User: What is the target, and where does the binder sit?

Expert: It is a bacterial 3D domain-containing protein, or possibly one domain of it. An 86-residue minibinder pairs its second strand with the target's N-terminal strand and lays its third helix alongside. All structures and binding changes here are a computational model's predictions, not observations.

User: These are the sequences.

Target: MDIVAALTITMTVFFYAPEAGGINGDLIMADGTEARIGYCSCGPRYPFGTVFELLVDMRPFGMPQTYECRDRGGKIGNYTLDLVIRTGDLKEDLRIAREWGKRRVAVRVWQNWEHYVAGQAERDASPSATEEGGYAPALPHR

Starting binder: MKKIYIRIEMTNDNGNKMILDITVKSSPEKIKEIKELVEKEKGKKDFLKKLFKVFNSDELKFLEELLSEEEINKMIVDVEDLTTEE

Predicted starting complex, target first:
């Protein structure tokens, strides 16, 4: 018996700019790694390494579709995500974060990158093709 | 071998919505058993618990652990799709 399962949750999604916190503000995530685009803060329900796939097209913002949780936040519950924006230009980071604001987004939840990659391979092997139109998933996160 | 597709919409008492999509590939006999269970148990309080026990898979175990027992007991649960394929 072969089973493939996916959980999609409507979540409230923000960007945060760790460089806006002043000298070395929020640059280090809870697991000790440096904050980078493709990382996020998530609620305590999700183990670090959980992968969140945003089902809205992120290409207008120049941001990836997938984010790995590596941090927590005092205001970040199980139905919120806080996505790292860190382009190297703080003004641009703040502009993108402000333009995004606060959005309700359908988010697909994956246990880790391996499960995400397997889930994408399964979707590609049965292409009605409509969900993949308009963008391609990024390569696995490094 | 046959497939069954199950889509389950779950809404908690705070209005947060979750959708669980499950695809199972198995023998025709097992697929019939799963379909009959879903049809019999949908709308009942313990539906999700019975469903997770039937599959007993590592993928569904991760999802089951994400949903606390207290949260599951308070959810409104609808089976939105139940489709079989060759």
């Amino acid at each position: 018996m072969d089973i493939v399962a996916a959980l999609t949750i409507t979540m409230t999604v923000f960007f945060y700019a760790p460089e806006a916190g002043g000298i070395n503000g929020d640059l280090i995530m809870a697991d000790g790694t440096e904050a980078r685009i493709g990382y996020c803060s998530c609620g305590p329900r999700y183990p670090f390494g959980t992968v969140f796939e945003l089902l809205v097209d992120m290409r207008p913002f120049g941001m990836p579709q997938t984010y790995e949780c590596r941090d927590r936040g005092g205001k970040i519950g199980n139905y919120t995500l806080d996505l790292v924006i860190r382009t190297g230009d703080l003004k641009e980071d703040l502009r993108i974060a402000r333009e995004w604001g606060k959005r309700r987004v359908a988010v697909r939840v994956w246990q880790n990158w391996e499960h995400y990659v397997a889930g994408q391979a399964e979707r590609d092997a049965s292409p009605s093709a409509t969900e993949e139109g308009g963008y391609a998933p990024a390569l696995p996160h490094r | 071998m046959k497939k069954i597709y199950i889509r389950i919409e779950m809404t908690n008492d705070n209005g947060n919505k979750m959708i669980l999509d499950i695809t199972v590939k198995s023998s025709p006999e097992k697929i019939k058993e799963i379909k009959e269970l879903v049809e019999k148990e949908k709308g009942k309080k313990d539906f999700l618990k019975k469903l997770f026990k039937v599959f007993n898979s590592d993928e569904l175990k991760f999802l089951e652990e994400l949903l606390s027992e207290e949260e599951i007991n308070k959810m409104i649960v609808d089976v939105e799709d139940l489709t079989t394929e060759e």

With this binder as the template, the best design so far, what does F62L/L66S do?

Expert: The modelled interaction gets weaker. In the third helix, Phe62 rests against target Pro47, Trp110 and Gln111, whereas leucine only grazes the surface. Ser66 hydrogen-bonds to target Arg45 but gives up target Tyr46. Lost nonpolar packing is the likely cost.

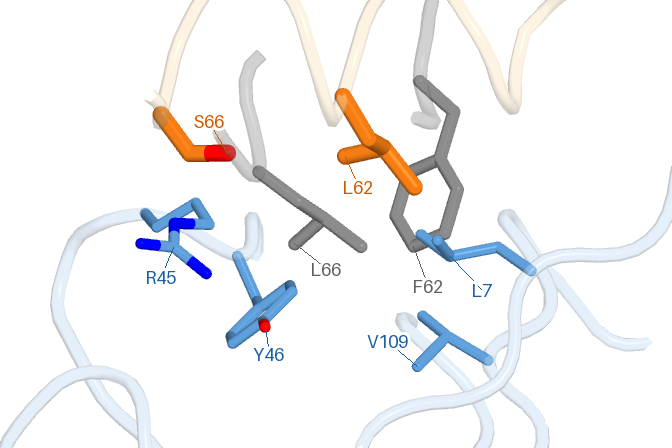
F62L/L66S near target Leu7, Arg45, Tyr46 and Val109, with old side chains gray (overlaid on the new pose), new ones orange and target residues blue. These views use one predicted model apiece and draw its polar contacts as dashes; the description keeps to bonds found in a majority of the models.

User: What about N16H/E59T?

Expert: The modelled interface holds steady. His16 lies against target Tyr79, as asparagine does. Thr59 trades glutamate's hydrogen bond to the target's Ala5 backbone for one to target His115, apparently an even exchange.

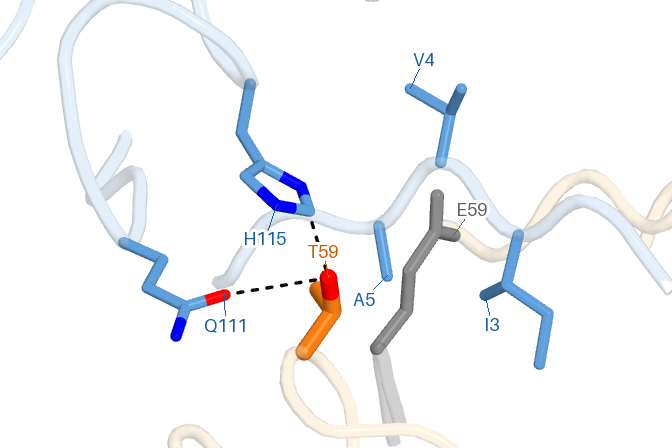
E59T beside target Ala5, Gln111 and His115.

User: And N12Y/F62T?

Expert: The modelled interface deteriorates. Tyr12, in the first strand, gains packing on target Ile9 and Tyr79, but little Thr62 keeps only target Gln111. Losing the ring at 62 may outweigh the gain, though neither edit is tested alone.

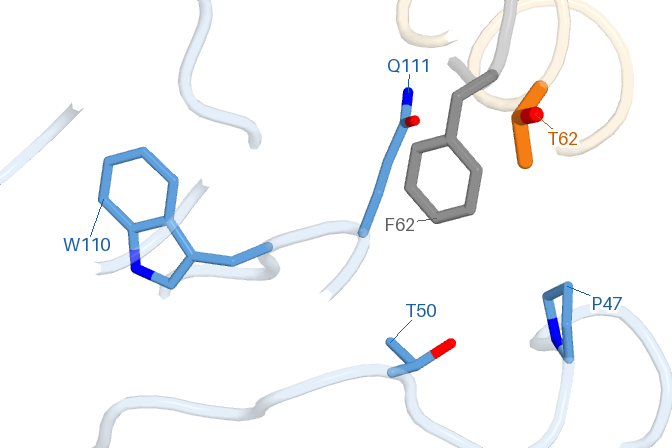
F62T near target Pro47, Trp110 and Gln111.

User: How does F55T/L60V fare?

Expert: The modelled interaction is about the same. Both helical positions shrink and almost let go of target Ile3, while binder Met18 picks up target Leu7. Bulk at 55 and 60 seems dispensable.

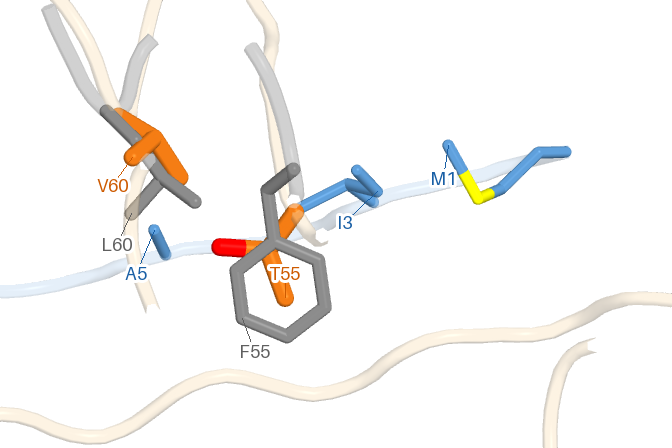
F55T/L60V facing target Met1, Ile3 and Ala5.

User: What happens with K25A/F55Y?

Expert: This variant's modelled interaction gets weaker. Ala25 keeps the backbone pairing with target Asp2, and Tyr55 adds a hydrogen bond to that residue while staying on target Ile3. Binder Lys17 loses its pairing with target Thr10, but that also happens harmlessly with N16H/E59T, so the cause is unclear.

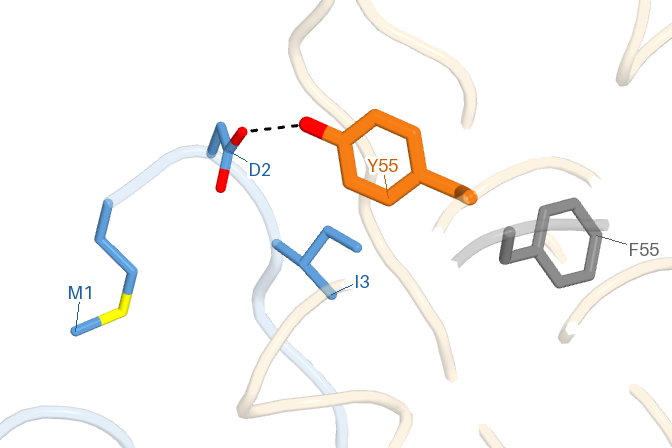
F55Y beside target Met1, Asp2 and Ile3.

User: And S57Y/L66A?

Expert: The modelled interface is essentially unchanged. Tyr57 reaches from a loop onto target Ile3. Ala66 still touches target Arg45 but drops its hydrogen bond and target Tyr46. Binder Phe62 now meets Tyr46 and binder Leu67 meets target Leu7, perhaps compensating.

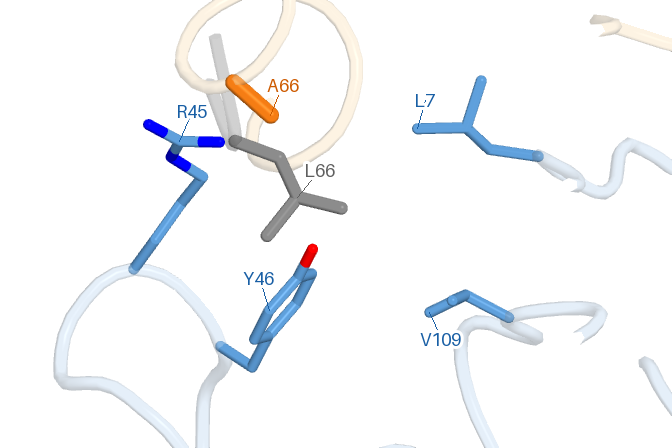
L66A near target Leu7, Arg45 and Tyr46.

User: What does M18L/T23A do?

Expert: The modelled interface improves, and this variant becomes the template. Both edits lie in the pairing strand. Leu18 covers target Leu7 and Ile9, where methionine covers only Ile9. Ala23 keeps its backbone bond to target Val4 and adds contact with target Glu122. Binder Leu66 and Leu67 also close on Leu7, suggesting a snugger hydrophobic cluster, although binder Glu71 lets go of target Arg45 and Tyr79.

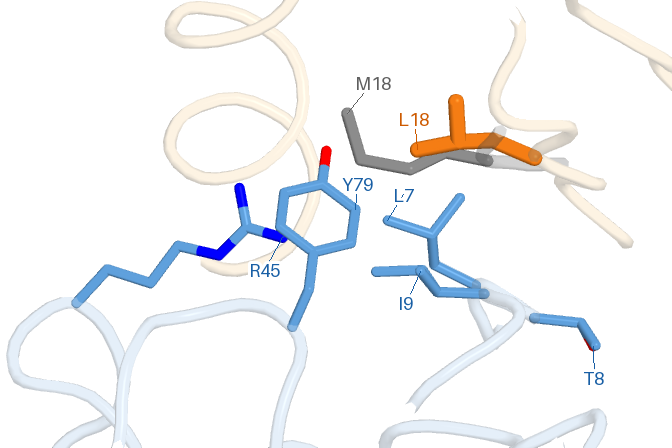
M18L near target Leu7, Ile9 and Tyr79.

User: On that template, what about A23V/D78L?

Expert: The modelled interaction becomes weaker. Val23 still pairs with target Val4, but both it and binder Lys3 lose target Glu122. Position 78, in the third strand, has no lasting target contact either way. A branched side chain at 23 may fit less well, or leucine at 78 may affect the fold.

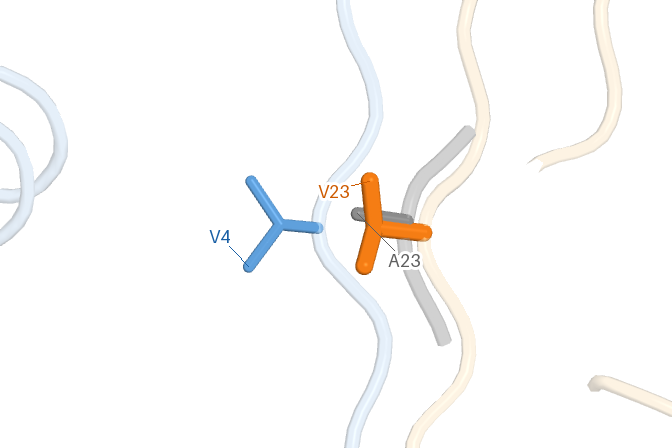
A23V opposite target Val4, with the old binder overlaid on the new pose.

User: And K25R/E70K?

Expert: Here the modelled interface deteriorates. Arg25 preserves the backbone bond to target Asp2. In this template, loop residue Glu70 forms a salt bridge with target Arg45 and a hydrogen bond with target Tyr79. Lysine loses both, and a positive charge plausibly suits an arginine neighbor poorly.

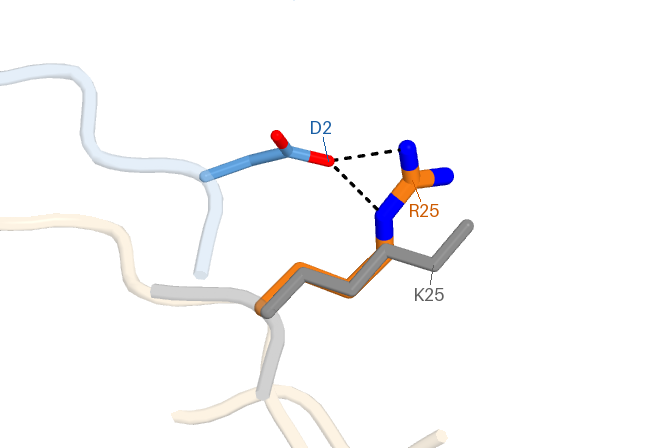
K25R opposite target Asp2.

User: How about S57T/E59L?

Expert: The modelled interaction gets weaker. Thr57, like serine, merely brushes target Ile3. Leu59 settles on target Ala5 and forfeits glutamate's hydrogen bond to target His115. Leaving that histidine may be the cost.

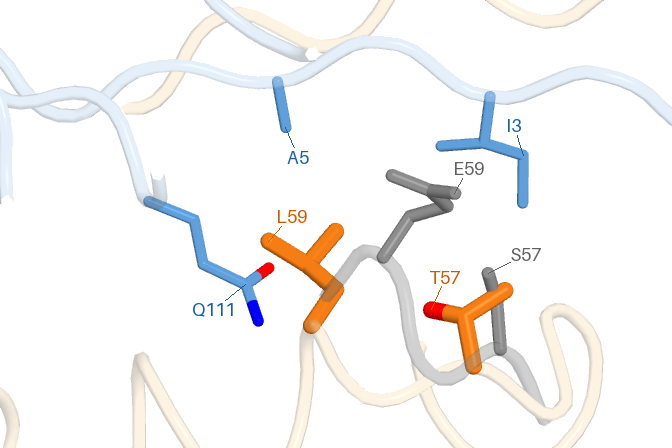
S57T/E59L near target Ile3, Ala5 and Gln111, with the old binder overlaid on the new pose.

User: What comes of N12F/E69D?

Expert: The modelled interface deteriorates sharply. Asn12 skims target Tyr79, whereas Phe12 finds no stable partner. Asp69, ending the third helix, turns glutamate's packing on target Arg45 into a salt bridge, but binder Glu70 loses Arg45 and Tyr79, and binder Asn16 loses Tyr79 too. This whole end of the interface seems to loosen.

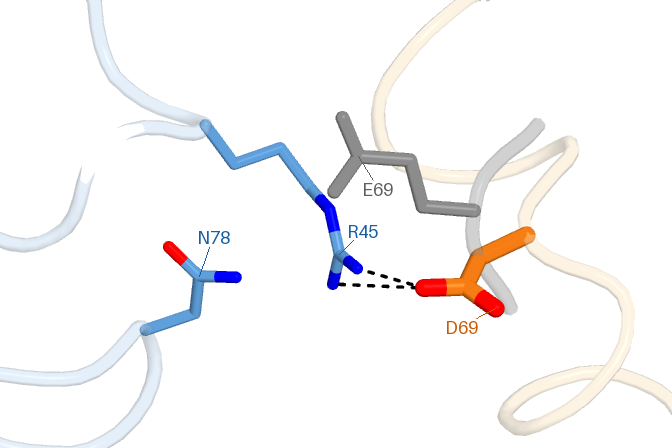
E69D near target Arg45 and Asn78.

User: And E69L/E80S?

Expert: The modelled interaction stays level. Leu69 leans on target Arg45 as glutamate does, suggesting that this contact needs no charge. Neither residue at 80 holds the target consistently.

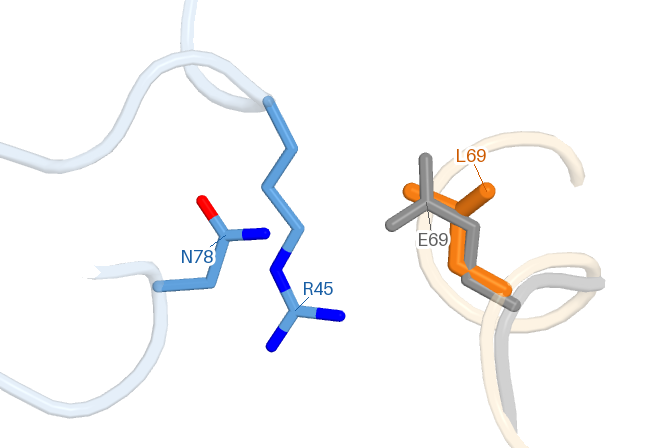
E69L near target Arg45 and Asn78.

User: What does E59V/E69D do?

Expert: The modelled interaction gets stronger, making this the new template. Val59 replaces the hydrogen bond to target His115 with packing, perhaps because a compact side chain fits against that ring. Asp69 only grazes target Arg45 and Asn78, and binder Glu70 keeps its partners. Binder Leu18 slips off target Leu7, so the contacts only partly explain the gain. Since E69D also appears in the sharp decline, Phe12 becomes the likelier culprit there.

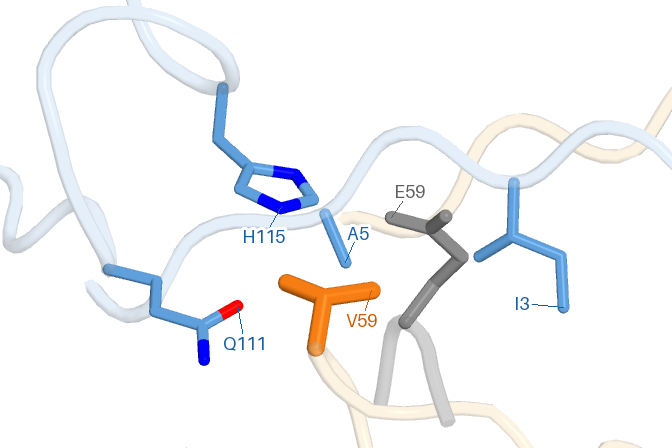
E59V near target Ala5, Gln111 and His115.

User: From there, what about D21E/F55L?

Expert: The modelled interface barely changes. Glu21 keeps its strand pairing with target Ala6 and reaches target Arg108 for a salt bridge, while Leu55 retains target Ile3 but loses target Met1. Binder Asp69 takes over the Arg45 bridge from Glu70. These gains and losses may cancel.

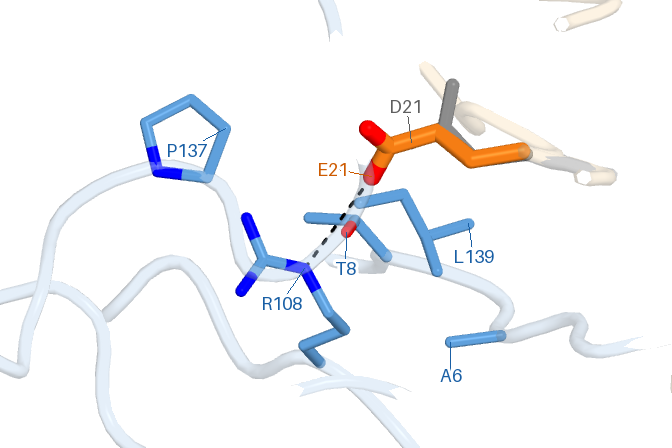
D21E near target Ala6, Arg108 and Leu139.

User: And K25D/V59E?

Expert: The modelled interaction is comparable. Asp25 puts a like charge beside target Asp2, and Glu59 leaves target His115, but binder Lys17 regains backbone pairing with target Thr10, which may offset both. The result cautions against crediting Val59 alone for the earlier gain.

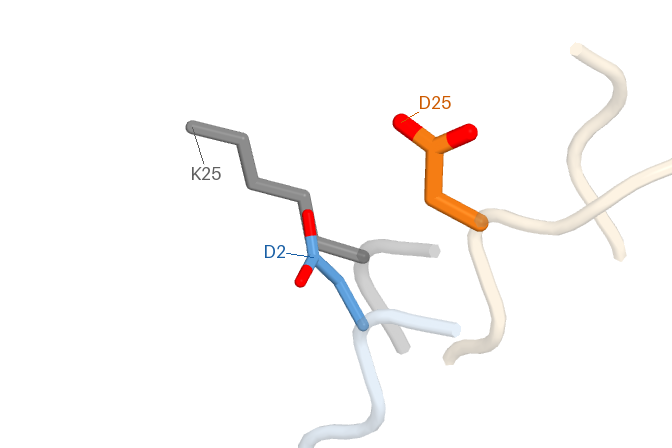
K25D opposite target Asp2.

User: What happens with Y5Q/R7K?

Expert: The modelled interface holds steady. In the first strand, Gln5 abandons tyrosine's packing on target Pro140 and His141, and Lys7 loses arginine's faint touch on His141. These contacts with the target's tail appear to contribute little.

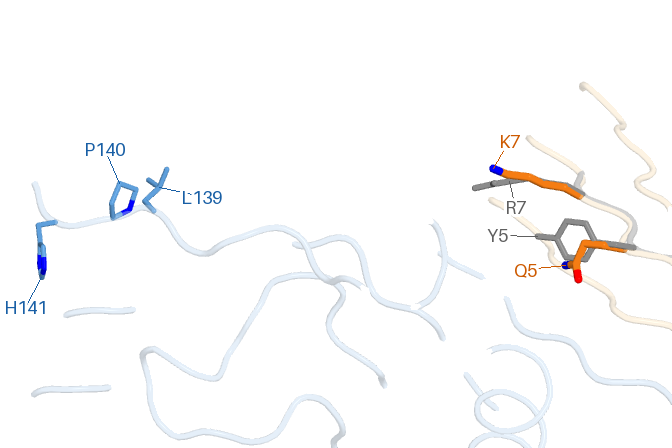
Y5Q/R7K near target Leu139, Pro140 and His141.

User: Which design is best overall?

Expert: The template carrying M18L/T23A/E59V/E69D. Its modelled interaction is far stronger than the starting binder's, and its interface is predicted with confidence.

Final binder: MKKIYIRIEMTNDNGNKLILDIAVKSSPEKIKEIKELVEKEKGKKDFLKKLFKVFNSDVLKFLEELLSDEEINKMIVDVEDLTTEE

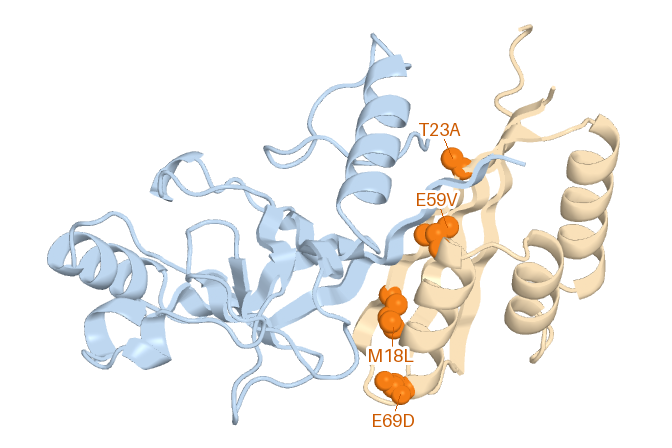
The final complex, with the target pale blue, the binder pale orange and side chains that differ from the start as orange spheres.

User: So what does this target want from a binder?

Expert: The predictions favor a strand whose backbone at 19, 21, 23 and 25 pairs with target Thr8, Ala6, Val4 and Asp2. Along it, they favor leucine at 18 against target Ile9 and small alanine at 23. In the helix, they favor phenylalanine at 62 by target Pro47 and Gln111, with leucines at 63, 66 and 67 covering target Ala5 to Leu7. Valine at 59 against target His115 is a tentative preference, and an acidic residue around 70 suits target Arg45.

Positions 5, 7, 57, 60 and 69 look more forgiving, and 55 accepts threonine or leucine. The predictions argue against smaller side chains at 62, aromatics at 12, valine at 23, leucine at 59 and lysine at 70. Because every variant pairs its edits, each of these preferences is an inference.